# Editing a nanobody against a PadR family regulator

The target is a PadR family transcriptional regulator from Methylobacteriaceae.

Target sequence: MADGLFRFIYAPSMGKLKPVYLYRLRLLYAAPRYYAPQSINHYLEKRGLIRRTGRALPARRHEEYEITEAGRSAFDAALAAPD

Starting nanobody, numbered sequentially along the chain: EVQLQASGGGFVQPGGSLRLSCAASGADFDYYTAGWFRQAPGKEREFVSAIVGYRSGRHYYADSVKGRFTISRDNSKNTVYLQMNSLRAEDTATYYCAWRDIRRPSNGYTYWGQGTQVTVSS

Modelled complex:
């Protein structure tokens, strides 16, 4: 029998974050960063875990992203969960 | 190399309290989640509580211990605590602390201390 709250947070039906997304959240947890268009950021942005700050590099192909409070919460929950 | 030492277990009557400690060496708290787990004889190890580093400070508890157990940390002593109040017979178990490197999120809890026995009995 699984723990109630923790199972809810980490239940498979909630879309457990794959490592590639956790590593990206870790980087953005530390500081905002510039990225060219890429699917990792699109995935996280669509789910509200990161957002664009509105700043861009002169080439306009890179945009600055930052982690949201929802992103910090999702990262922390993933790192608290048992294996 | 991270090394963990759990202590503070003992015998206590139902309704009593104990405070477990988990001292760590070789690690910076900001880069780890610290967790408490427990295992009674013949049962699977179960999650009890966790506190996330990385300036978050978020706490997590198993439903069975919410309201009775409090996890905390003292960064100056590199130590995590589990305050256990209103103890019940079903809390009897060996308690283990474990640390998880948040910089390697796919690795899970990889550093484990030796257990400390908690026995709740009349």
């Amino acid at each position: 029998m699984a723990d109630g709250l923790f199972r809810f947070i980490y239940a498979p039906s909630m879309g457990k974050l794959k490592p590639v997304y956790l590593y990206r959240l870790r980087l953005l947890y530390a500081a905002p960063r510039y990225y060219a268009p890429q699917s990792i950021n699109h995935y996280l942005e669509k789910r509200g875990l990161i957002r664009r700050t509105g700043r861009a590099l002169p080439a306009r192909r890179h945009e600055e992203y930052e982690i949201t409070e929802a992103g910090r919460s999702a990262f922390d929950a993933a790192l608290a969960a048992p294996d | 190399e991270v090394q963990l030492q759990a202590s503070g277990g003992g015998f206590v009557q139902p309704g009593g309290s104990l405070r477990l400690s988990c001292a760590a060496s070789g690690a910076d708290f900001d880069y780890y989640t610290a967790g408490w787990f427990r295992q009674a004889p013949g049962k699977e190890r179960e999650f009890v509580s966790a506190i996330v580093g990385y300036r978050s400070g978020r706490h997590y508890y198993a439903d069975s211990v919410k309201g009775r157990f409090t996890i905390s940390r003292d960064n100056s002593k590199n130590t995590v605590y589990l305050q256990m109040n209103s103890l019940r017979a079903e809390d009897t178990a060996t308690y283990y602390c474990a640390w998880r490197d948040i910089r390697r999120p796919s690795n899970g809890y990889t550093y484990w201390g030796q257990g400390t026995q908690v026995t709740v009995s009349s």

All structures and outcomes here are computed predictions, not experimental measurements.

## R100Y/Y109R

Problem: Does R100Y/Y109R make the starting nanobody, the first parent, a better or a worse binder?

Solution: A far worse one, by prediction. In the parent's CDR3, R100 hydrogen-bonds to the backbone of target A78 and A81, and Y109 to that of A80. The candidate has no reliable placement, perhaps because the new side chains cannot reproduce this grip on the end of the target's last helix.

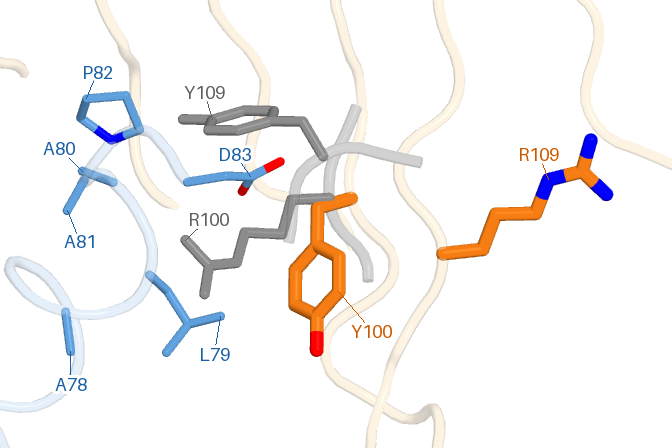
R100Y/Y109R laid onto the parent's pose by target A78 to D83, with old side chains gray, new ones orange and target residues blue. The close-ups each come from a single predicted structure, whose polar contacts are dashed; the description keeps to bonds found in a majority of the models.

## Y54L/Y109F

Problem: With Y54L/Y109F, would the binder hold the target more firmly?

Solution: No, less firmly, the prediction says. The parent's Y54, in CDR2, rests against target Y29 and A30. Leucine removes that ring, while phenylalanine at 109 lacks the hydroxyl that can bond to target A80. Either loss could matter, but the candidate's pose is too uncertain to tell.

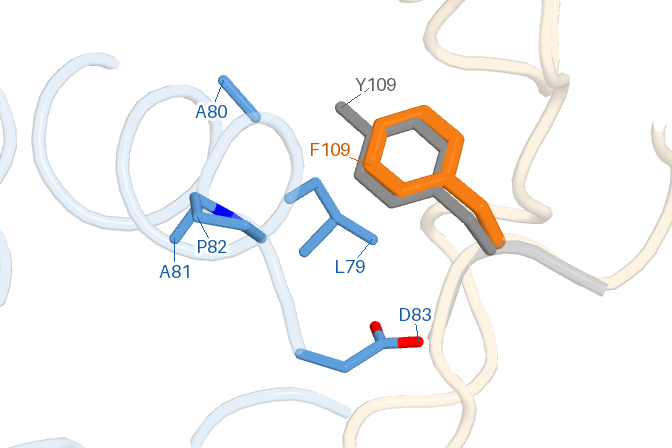
Y109F laid onto the parent's pose beside target L79 to D83.

## T33A/V52I/R100A/R104S

Problem: Does T33A/V52I/R100A/R104S bind more tightly than the parent?

Solution: No, it is predicted to bind far less tightly. In the parent, T33 (CDR1) and R104 (CDR3) only graze the target, and V52 (CDR2) lies against target D76. Alanine cannot make R100's side-chain hydrogen bonds, so that edit is a natural suspect, though no dependable complex emerges to confirm it.

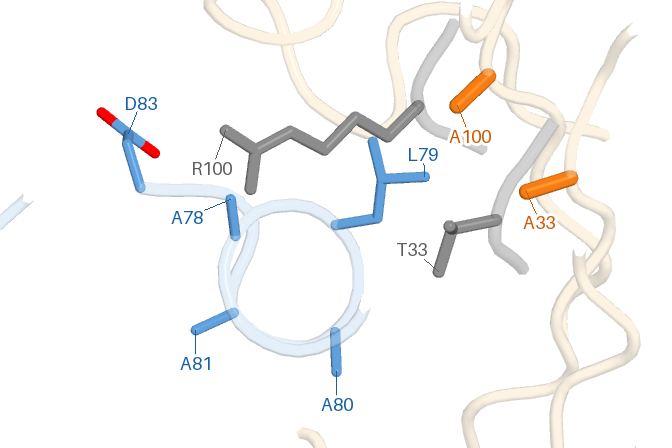
R100A and T33A near target A78 to A81 and D83.

## A50R/V52L/Y54W/P105F

Problem: Does A50R/V52L/Y54W/P105F weaken binding?

Solution: Yes, predicted binding falls sharply. Every edit adds bulk at an existing contact: binder A50 (CDR2) meets target A80, V52 meets D76, Y54 meets Y29 and A30, and P105 (CDR3) meets L22, Y23 and L79. Crowding may explain why the candidate finds no settled position.

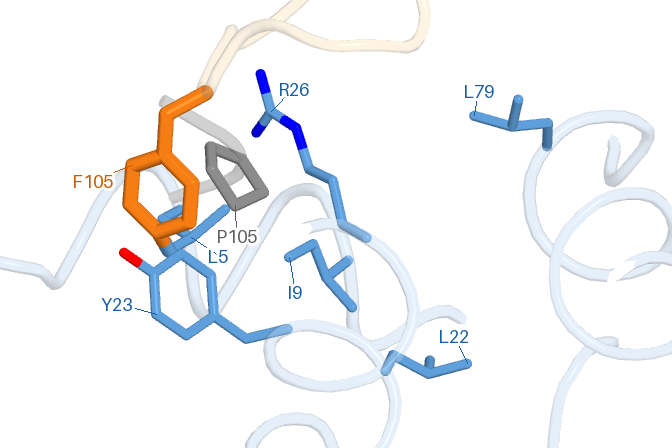
P105F among target L22, Y23, R26 and L79.

## A50Y/S56R/I102D/S106M

Problem: How would A50Y/S56R/I102D/S106M change engagement with the target?

Solution: It greatly weakens predicted engagement, leaving the pose unresolved. The parent's S56 (CDR2) and S106 (CDR3) hydrogen-bond to target D76 and Y23, and both give way to long side chains. Binder I102 (CDR3) touches target F75 and L79, oily company for an aspartate. Tyrosine at 50 may also be too large.

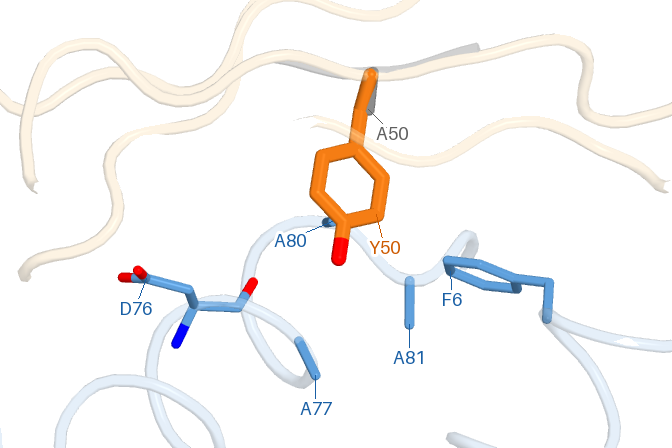
A50Y laid onto the parent's pose near target D76, A77 and A80.

## A50V/Y54R

Problem: Is A50V/Y54R a better or a worse binder?

Solution: A much worse one in the model, with no trustworthy pose. Valine adds branching where binder A50 meets target A80, and arginine replaces the ring beside target Y29 with a positive charge. Even modest growth at 50 may be unwelcome, though the edits cannot be separated.

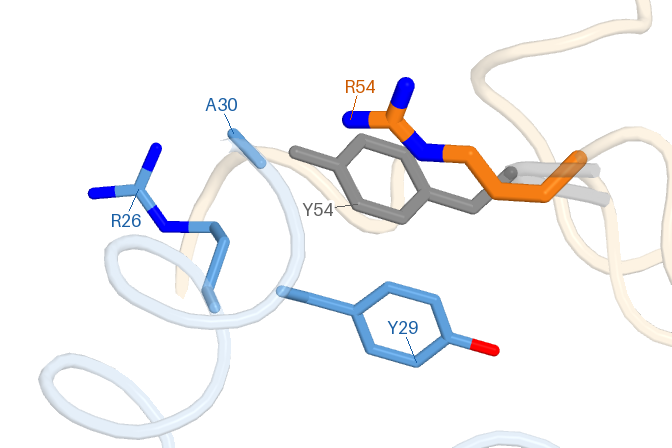
Y54R laid onto the parent's pose near target R26, Y29 and A30.

## T33V/Y54K

Problem: Would T33V/Y54K give a firmer hold?

Solution: Yes, the predicted hold is firmer, and this candidate becomes the parent. Binder T33 only brushed target L79 and A80, whereas valine, similar in shape but nonpolar, settles against L79. K54 makes no lasting contact, and binder I102 and R103 stop leaning on target L79 and R26, respectively. Valine is the likelier contributor, but it is not tested alone.

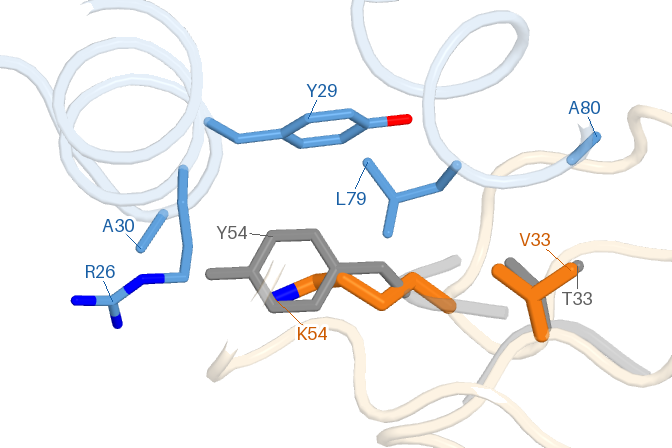
T33V/Y54K with target R26, Y29, A30, L79 and A80.

## S56Y/R104S

Problem: Does S56Y/R104S bind more tightly than the parent?

Solution: No, far less tightly by prediction, and its placement is uncertain. Binder S56 hydrogen-bonds to target D76, and tyrosine probably carries its hydroxyl too far out to do the same. Binder R104 only skims target Y23, although it could matter to the loop's shape.

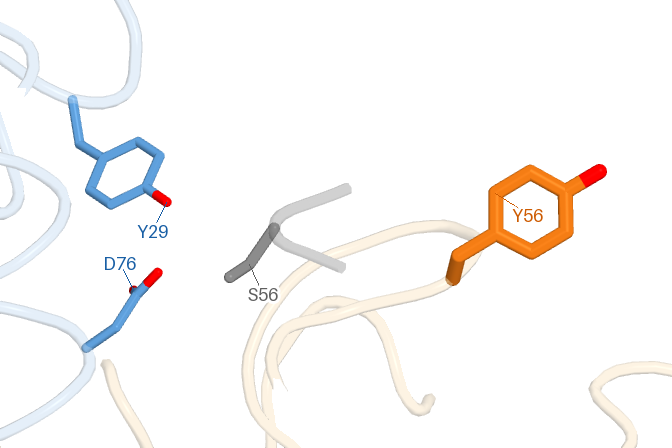
S56Y laid onto the parent's pose beside target Y29 and D76.

## F29L/K54Y

Problem: Does F29L/K54Y weaken binding?

Solution: No, it strengthens predicted binding and becomes the parent. Unlike lysine, the restored Y54 lies against target Y29 and D76 and hydrogen-bonds to D76, while binder S56 loses its bond there. Neighboring binder R55 gains a salt bridge to target E69, despite approaching the like-charged R72. Binder position 29, in CDR1, has no stable contact before or after, so contacts cannot explain any part it plays.

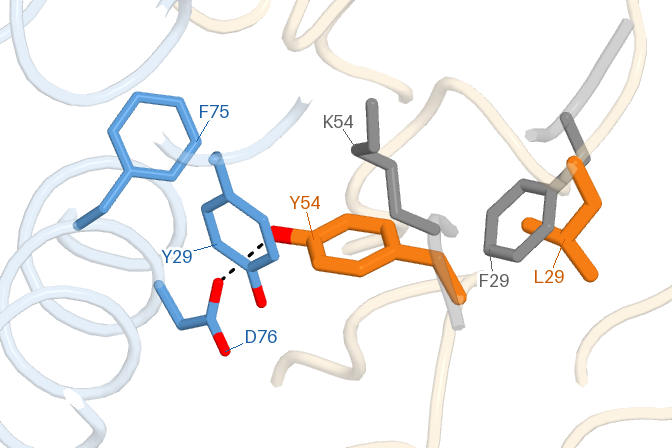
F29L/K54Y with target Y29, F75 and D76.

## A50M/Y54M/I102T/G108R

Problem: How would A50M/Y54M/I102T/G108R change engagement?

Solution: It severely weakens computed engagement, and no clear pose remains. Methionine is much longer than binder A50 and lacks Y54's ring and hydroxyl. In CDR3, threonine shortens the side chain touching target F75, and arginine replaces a flexible glycine near target D83. None can be singled out.

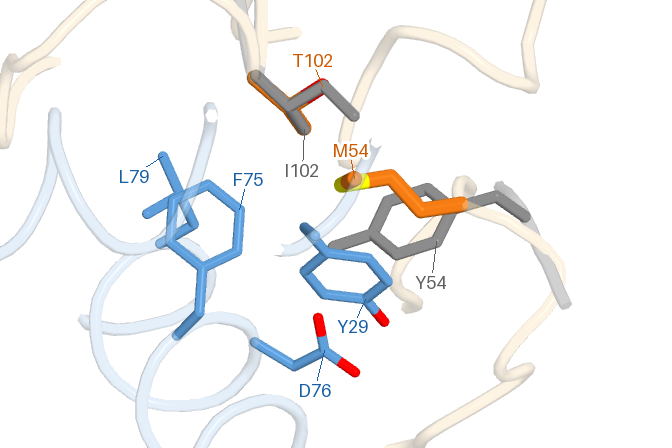
Y54M and I102T laid onto the parent's pose near target Y29, F75, D76 and L79.

## Y54F/R55K

Problem: Does Y54F/R55K make a better or a worse binder?

Solution: A worse one, as modelled. Without the hydroxyl, F54 cannot bond to target D76, and it keeps no consistent contact. K55 gives up arginine's salt bridge to target E69 and only brushes Y29 and A30. Binder S56 regains its bond to D76, which apparently does not compensate.

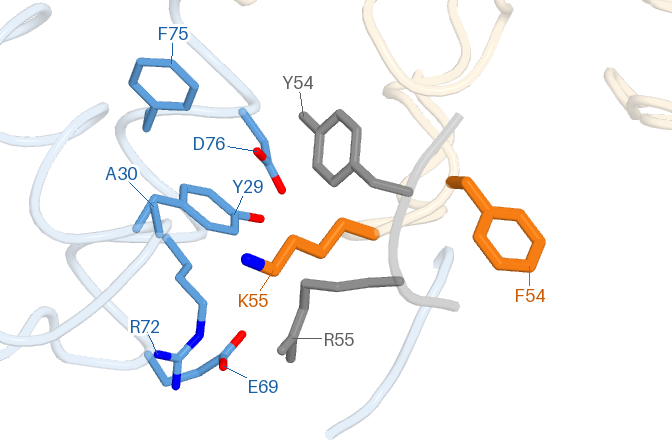
Y54F/R55K with target Y29, A30, E69, R72 and D76.

## I102Y/G108Y

Problem: With I102Y/G108Y, would the hold be firmer?

Solution: No, it is expected to be far looser. Binder I102 touches target F75, and G108 is at the fringe near target D83. Adding large rings could crowd the interface or reshape CDR3, but the candidate is not placed reliably enough to say.

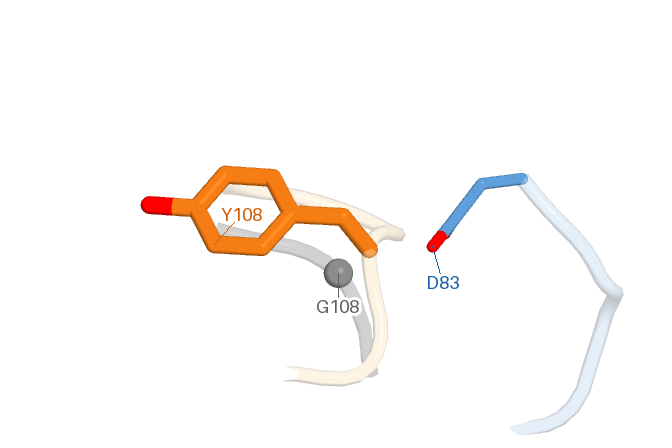
G108Y laid onto the parent's pose near target D83.

## Y54F/R55K/I102T/S106G

Problem: Does Y54F/R55K/I102T/S106G bind more tightly than the parent?

Solution: Yes, it is predicted to, and it becomes the parent. T102 keeps isoleucine's contact with target F75, reaches L79 and hydrogen-bonds to R26. G106 gives up serine's contact with target P19 and bond to Y23. F54 leaves target D76 to binder S56 and nestles against target R26, Y29 and A30. K55 trades the E69 salt bridge for a bond to target A30's backbone, still touching Y29.

Since Y54F/R55K alone fares worse on the same parent, I102T, S106G or both make the difference, possibly by letting the binder seat differently.

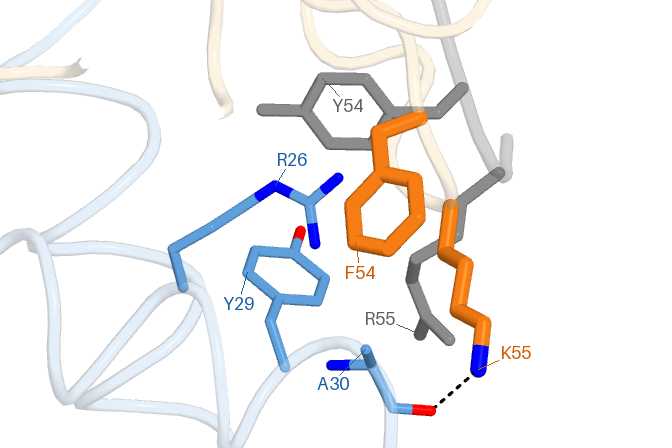
Y54F and R55K by target R26, Y29 and A30, with the old binder laid onto the new pose.

## T102Y/P105F

Problem: Does T102Y/P105F weaken binding?

Solution: Yes, the predicted loss is large. Binder Y102 touches target R26 and L79 but loses threonine's hydrogen bond to R26 and its contact with F75. F105 keeps proline's partners and adds R26. Elsewhere, binder A50 parts from target A80, and F54 from R26 and A30, suggesting that the larger rings gain local contact at the expense of CDR2's fit.

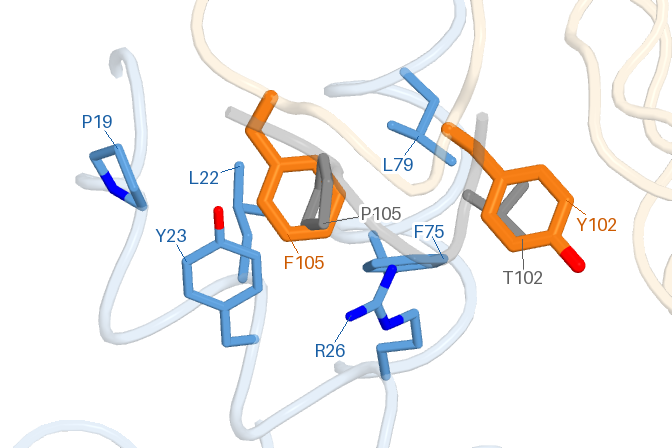
T102Y/P105F among target L22, Y23, R26, F75 and L79.

## K55R/G106F

Problem: How would K55R/G106F change engagement?

Solution: It weakens modelled engagement substantially. Binder R55 keeps the bond to target A30's backbone but loses lysine's contact with Y29. F106 presses against target P19, which glycine only grazed, while binder P105 loses target F75. The ring may displace CDR3, though these small shifts do not fully explain so large a drop.

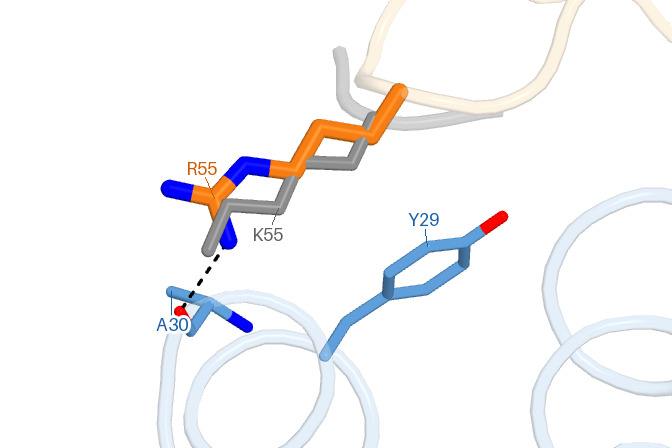
K55R beside target Y29 and A30.

## A50G/G106P

Problem: Is A50G/G106P a better or a worse binder?

Solution: A far worse one, by prediction, with no convincing pose. Glycine removes the binder methyl group that touches target A80. Proline stiffens the backbone directly after binder P105, which could disturb that residue's seat on target L22, Y23, F75 and L79.

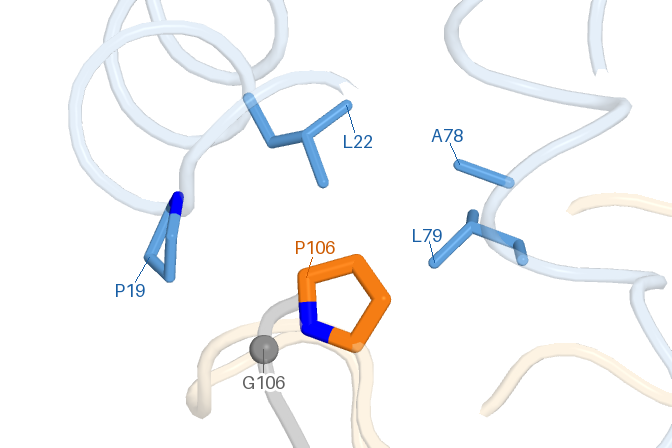
G106P near target P19, L22, A78 and L79.

## A50S/R100T

Problem: Would A50S/R100T give a firmer hold?

Solution: No, the computed hold is far weaker, and the pose is in doubt. The parent's R100 bonds to the backbone of target A78, L79 and A81 and forms a salt bridge with D83. Threonine has neither the reach nor the charge for this. Serine at 50 also puts a hydroxyl into a nonpolar contact with target A80.

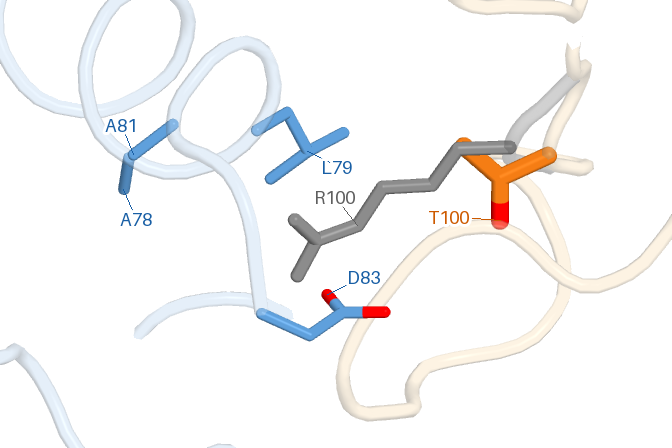
R100T laid onto the parent's pose near target A78, L79, A81 and D83.

## The final design

The best design carries F29L/T33V/Y54F/R55K/I102T/S106G. It is predicted to bind far better than the starting nanobody, with a confidently modelled interface.

Final sequence: EVQLQASGGGFVQPGGSLRLSCAASGADLDYYVAGWFRQAPGKEREFVSAIVGFKSGRHYYADSVKGRFTISRDNSKNTVYLQMNSLRAEDTATYYCAWRDTRRPGNGYTYWGQGTQVTVSS

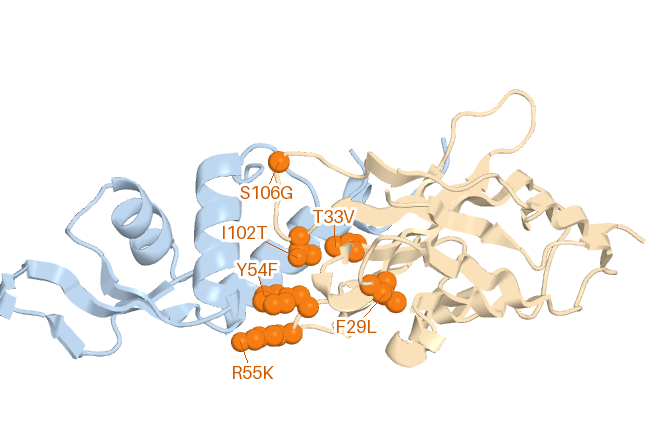
The whole final complex, with the target pale blue, the binder pale orange and side chains that differ from the start as orange spheres.

## What this target wants from a binder

The predictions favor a close fit around the target's last helix and tail, though individual preferences are inferred from combined edits. Binder R100 supplies a long, positive side chain for the exposed backbone and D83, and Y109 bonds to target A80. Small nonpolar V33 and A50 suit target L79 and A80. Framework F37 and F47 cover target P82, and Y60 lies along D76, A77 and A80. Binder V52 and S56 meet target D76, while R58 pairs with both D76 and E69.

Toward the target's L22 to A30 stretch, the favored CDR3 is compact: T102 combines a bond to R26 with nonpolar contact, P105 sits among hydrophobic residues, and G106 adds no bulk. With that loop, binder F54 and K55 fit against target Y29 and A30. Lysine or tyrosine at 54 also appears in improved candidates, so that choice depends on context.

The predictions discourage replacing binder A50, R100 or Y109, enlarging S56, and putting large side chains at 102, 105, 106 or 108. Extra contact from a bigger residue appears to be of little use when the rest of the binder loses its fit.